# Reading a minibinder's interface with peptide deformylase

The surface this binder covers on peptide deformylase is made largely of loops, with parts of strands and helices among them, and it mixes charged side chains with nonpolar ones. The binder is a 93-residue helical minibinder with a loop at each end.

Target sequence: MLGSKGRRSGGPAGNASGDPWRERSRTAIRRESEAVMMAVPIRLYGDPVLRERSRQVESFDGELRALAEEMIDSMRTGEGIGLAAPQIGVRLRVIVVEADAVGEEALEPRVLVNPEIVEFSDTEVAYEEGCLSIPEVRADVVRPDEIRLRYRTLAGEPVEERAAGLYARVLQHEIDHLDGRLFIDRIGVVERSQFRKKLREIQKRSVEIAKA

Starting binder: MRLEELTPEEALFLLLKRYDSPEEVYRFLKDVGEGKLTFKQYKEVIQRKAPFFSFEEIKTLKEYIRENPLSFEEVVKKWEEAKNSDFEVKLWY

All structures and binding effects here are computed, and none has been tested by experiment. Each candidate adds binder mutations to the current lead, the best design so far, and is compared with it.

## The terminal loops and nearby helices

What does E4P + E10D + Q47A + F87Y do, changing both terminal loops and helices 1 and 3?

Result: A large predicted loss. In the starting binder, E4 shares a backbone hydrogen bond with target T27, E10 forms a salt bridge with target R24, Q47 rests on target A164 and G165, and F87 lies against target W21, R22 and R24. The candidate cannot be placed reliably, so its contacts are unknown.

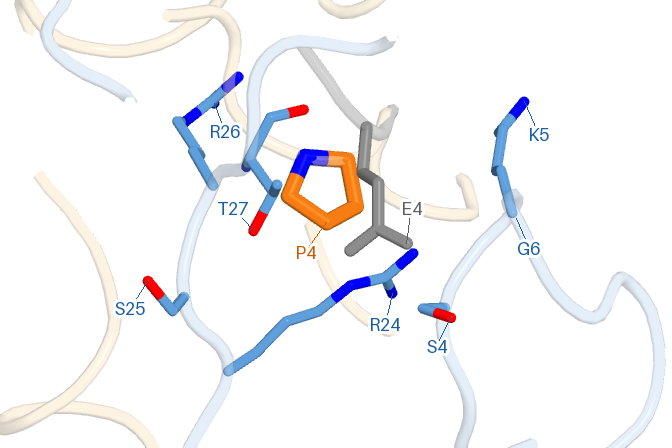
E4P is overlaid on the earlier pose near target R24, R26 and T27, with the old side chain gray, the new one orange and target residues blue. Throughout, dashed lines are the polar contacts of just the one model drawn; a bond that most other predictions lack is treated as absent in the text.

How about L3I + K43L + R48M + L91F, which makes helix 3 less polar and reshapes a leucine at each end?

Result: Computed binding goes down sharply, with no dependable pose. The current lead's L3 and L91 both touch target R26 and I81, while its R48 pairs with target D145 and E146. Methionine cannot form those salt bridges, which may be part of the cost.

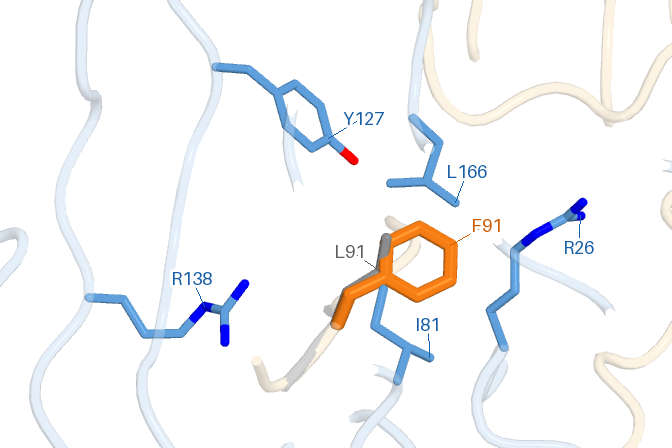
L91F is shown with target R26, I81 and L166.

What follows from F13H + Q47R, in helices 1 and 3?

Result: Predicted binding is weaker. Binder H13 loses the contact that phenylalanine makes with target W21, and binder R47 trades target A164 and G165 for a glancing approach to D100, G103 and E104. Binder R18 also loses its hydrogen bond to the target A126 backbone. Either mutation could be responsible.

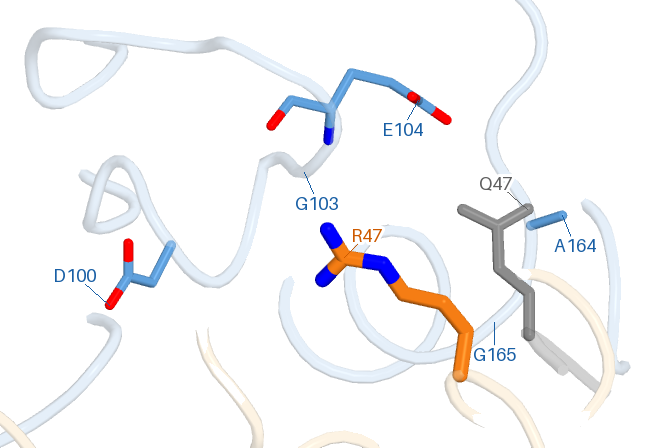
Q47R appears with target D100, G103, E104, A164 and G165.

What happens with only the loop mutations E4P + F87Y?

Result: The predicted effect is strongly negative, so this pair is enough to leave the pose uncertain. Proline restricts the backbone and lacks an amide hydrogen, which could disrupt pairing with target T27. The tyrosine's added hydroxyl near target W21 is an equally untested suspect.

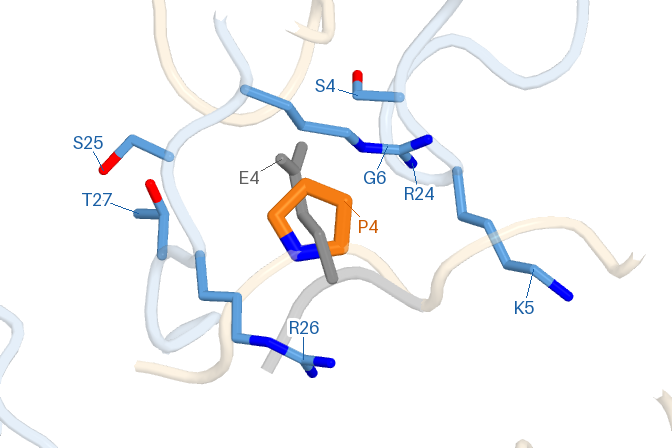
E4P is overlaid on the earlier pose beside target S25, R26 and T27.

How does R2M + L6E fare in the N-terminal loop?

Result: Predicted binding is much weaker, and no clear pose emerges. Binder R2 originally pairs with the backbone of target I29, while binder L6 only grazes target R24 and R26. Methionine could keep that backbone bond, so these contacts do not readily explain the loss.

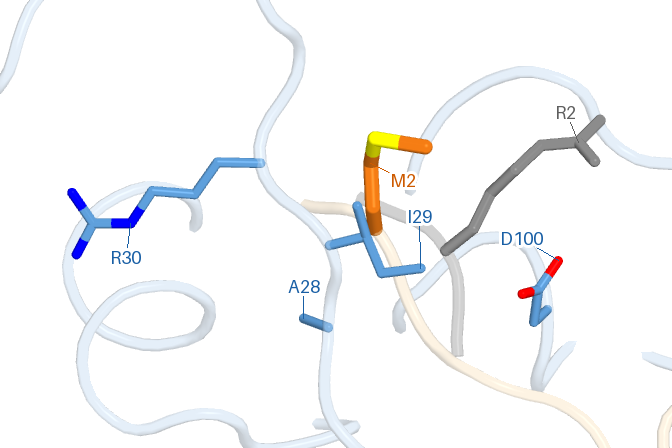
R2M is overlaid on the earlier pose near target A28, I29 and R30.

## The central helices and flanking loops

What comes of R48H + F55Y, in helices 3 and 4?

Result: A predicted gain, and this candidate becomes the current lead. Binder H48 replaces arginine's salt bridges with a hydrogen bond and packing against target D145. Binder Y55 keeps contact with target G103 and E104 and reaches E105, while binder K43 gains a hydrogen bond to the target G103 backbone. Tyrosine's polar tip may suit this acidic loop, though neither mutation is tested alone.

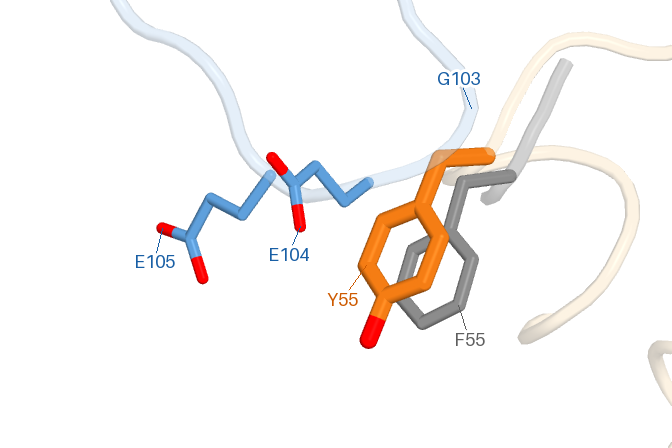
F55Y is shown beside target G103, E104 and E105.

Where does R2Q + R18N + H48Y + L91Y take the design?

Result: Computed binding falls steeply, without a trustworthy pose. In the current lead, R18 hydrogen-bonds to the target A126 backbone, and H48 to target D145. A shorter asparagine or bulkier tyrosine might disrupt those bonds, but the other mutations could also contribute.

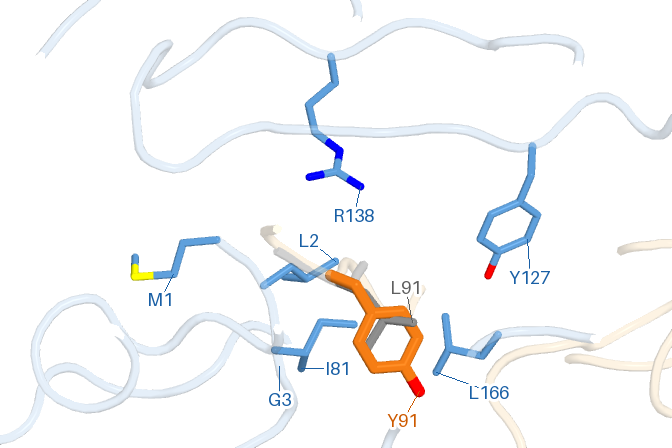
L91Y appears with target I81, Y127, R138 and L166.

What about Q47E + F52Q + E57D + K90E, which makes the binder more acidic?

Result: A large predicted loss, with the placement unresolved. Beforehand, binder F52 lies against target Y127, binder E57 pairs with target R26, and binder K90 touches target E23 and R138. Lost nonpolar packing, a shorter reach to R26 and repulsion from E23 are all plausible causes.

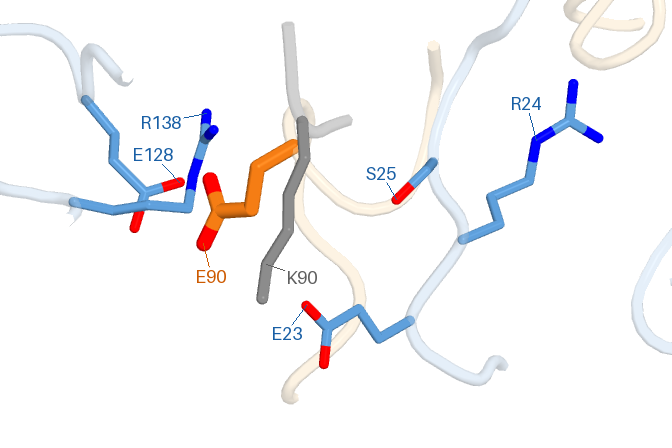
K90E is overlaid on the earlier pose near target E23, E128 and R138.

What is the effect of L6K + E9L, where the N-terminal loop meets helix 1?

Result: The predicted effect is negative. In the current lead, L6 rests against target R26 and E9 brushes target W21. Neither replacement keeps a steady contact, and the binder shifts. Lysine may be poorly suited to a site beside a positive arginine.

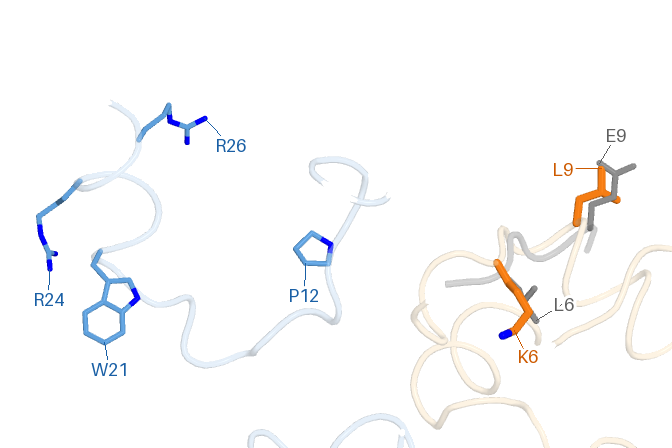
L6K + E9L is shown with target W21, R24 and R26.

How does the loop pair F52M + L91Y perform?

Result: Computed binding goes up, and both mutations carry forward. Binder M52 still touches target Y127, although its backbone hydrogen bond to target R26 is absent here. Binder Y91 keeps leucine's contacts with target I81, L166 and R138, and adds packing and a hydrogen bond with R26. That may help, but M52 could share the credit. Y91 evidently need not cause the loss seen in its earlier combination.

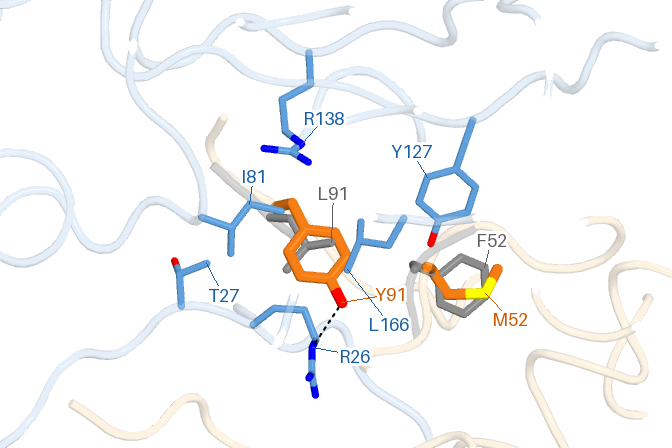
F52M + L91Y appears with target R26, I81, Y127 and L166.

## The binder's tail and neighboring contacts

What does E4D + P51W + F87V + K90W do across the loops?

Result: Predicted binding is far weaker, and the pose is uncertain. Binder P51 originally fits against target V125, Y127 and G165, where tryptophan may be too large. The candidate also removes its F87 ring from beside target W21 and the charge that pairs its K90 with target E23.

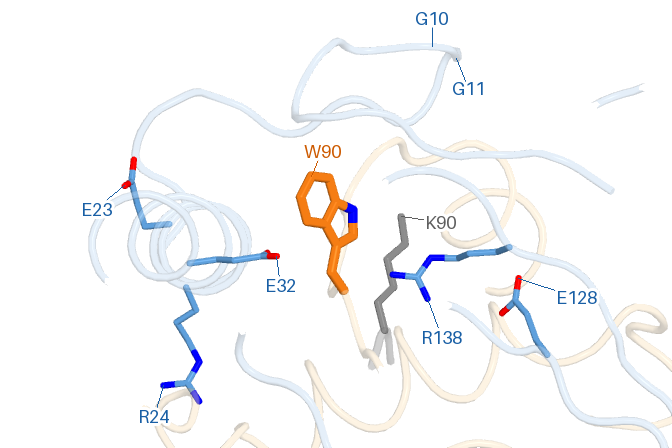
K90W is shown with target E23, R24, E128 and R138.

What about E4L + H48R, which returns arginine to helix 3?

Result: Predicted binding is essentially unchanged, and the current lead stays. Binder R48 regains salt bridges with target D145 and E146, while binder position 4 moves from target A28 to R7. Both histidine and arginine seem acceptable at 48, though opposing effects of the mutations could cancel.

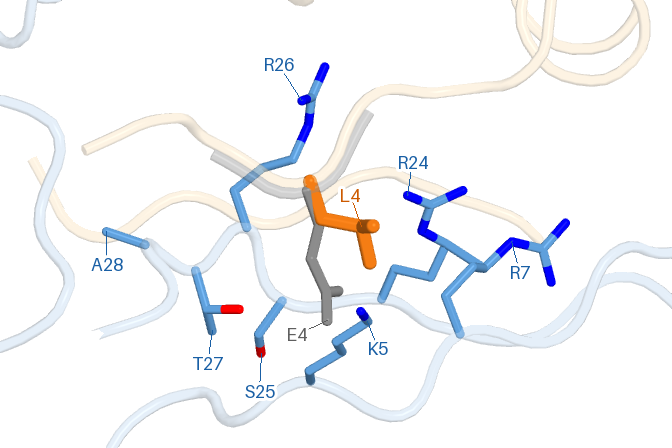
E4L appears with target R7, T27 and A28.

How does Q41E + K78R + V89I + Y91A fare, changing helices 3 and 5 and the tail?

Result: The predicted effect is positive, making this the current lead. Binder positions 41 and 78 have no steady target contact before or after. Binder I89 adds packing against target R24. Binder A91 gives up target L166 and the hydrogen bond to R26, but still touches R26 and I81 and keeps its backbone bond to R138.

Elsewhere, binder R2 and E4 regain backbone bonds with target I29 and T27, while binder Y93 leaves target I81. A smaller residue at 91 may let the loops settle differently, but no mutation is isolated.

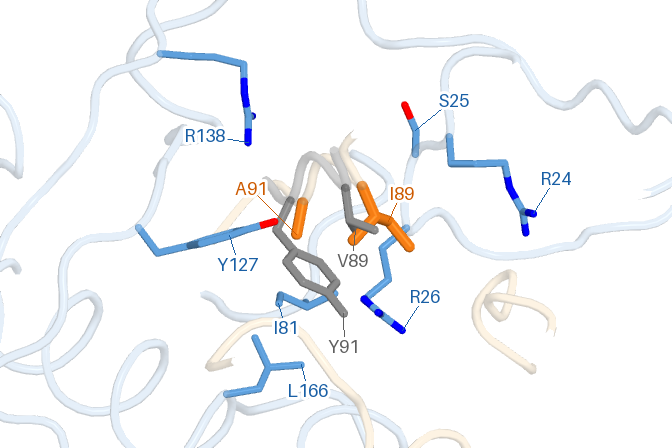
V89I + Y91A is shown with target R24, R26, I81 and R138.

What follows from L6Q + F87I, one in each terminal loop?

Result: A large predicted loss. Binder I87 loses the packing that phenylalanine makes against target W21, R22 and R24, and binder Q6 finds no lasting partner. The pose shifts, and the backbone bonds to target I29 and T27 disappear. A branched side chain may substitute poorly for the flat ring, although L6Q could matter too.

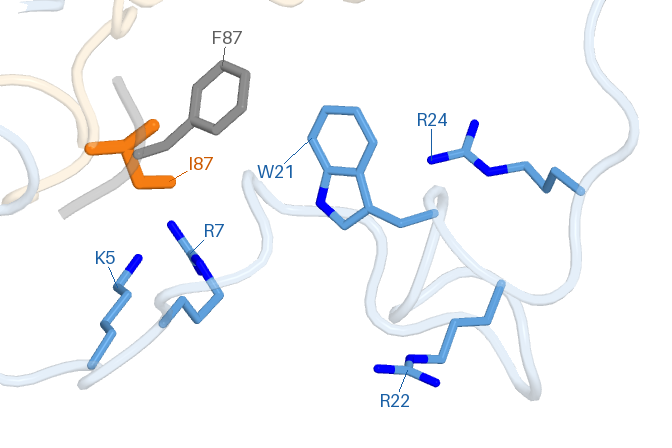
F87I appears beside target W21, R22 and R24.

What happens with R18K + Y55F + I89L + K90I, mostly exchanges of similar side chains?

Result: Computed binding goes down greatly, and no reliable pose is found. Isoleucine cannot preserve binder K90's salt bridge with target E23. The other mutations alter residues that contact target A126, the G103 to E105 loop, and R24 and R26, so several disturbances may add up.

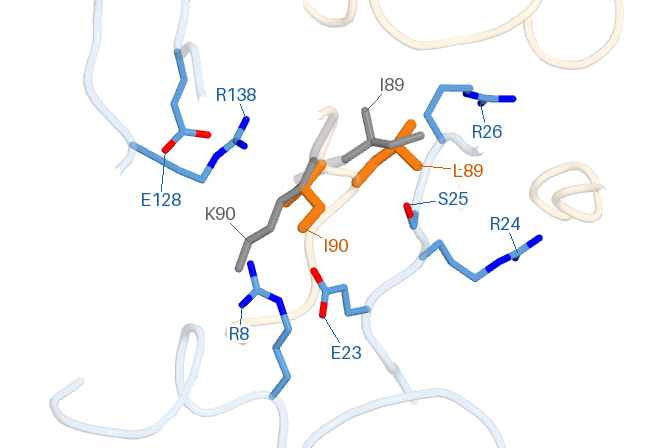
I89L + K90I is shown with target E23, R24, R26 and R138.

## The whole interface

The best design carries Q41E + R48H + F52M + F55Y + K78R + V89I + L91A, and its predicted binding is much stronger than the starting binder's.

Final sequence: MRLEELTPEEALFLLLKRYDSPEEVYRFLKDVGEGKLTFKEYKEVIQHKAPMFSYEEIKTLKEYIRENPLSFEEVVKRWEEAKNSDFEIKAWY

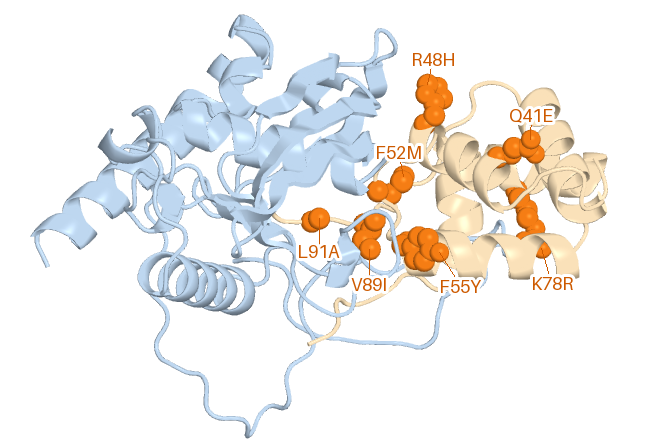
The final complex shows the target in pale blue and the binder in pale orange, with side chains that differ from the start as orange spheres.

The predictions favor a binder whose terminal loops form backbone hydrogen bonds with the target, through positions 2 and 4 and positions 89 to 93. Binder W92 packs around target C131 and L132, and binder Y93 around target V170 and H173, though neither is varied here. The favored tail has phenylalanine at 87 against target W21, isoleucine at 89 and lysine at 90 beside target E23. Alanine is enough at 91.

Across the binder's body, the favored combination has phenylalanine at 13, arginine at 18, glutamine at 47, histidine or arginine at 48 facing target D145, proline at 51, methionine at 52 against target Y127, and tyrosine at 55 beside the acidic loop.

The predictions argue against proline at binder position 4, polar replacements for its L6, and replacing its Q47, F87 or K90. Each warning comes from combined mutations, so the cost of any one alone remains uncertain.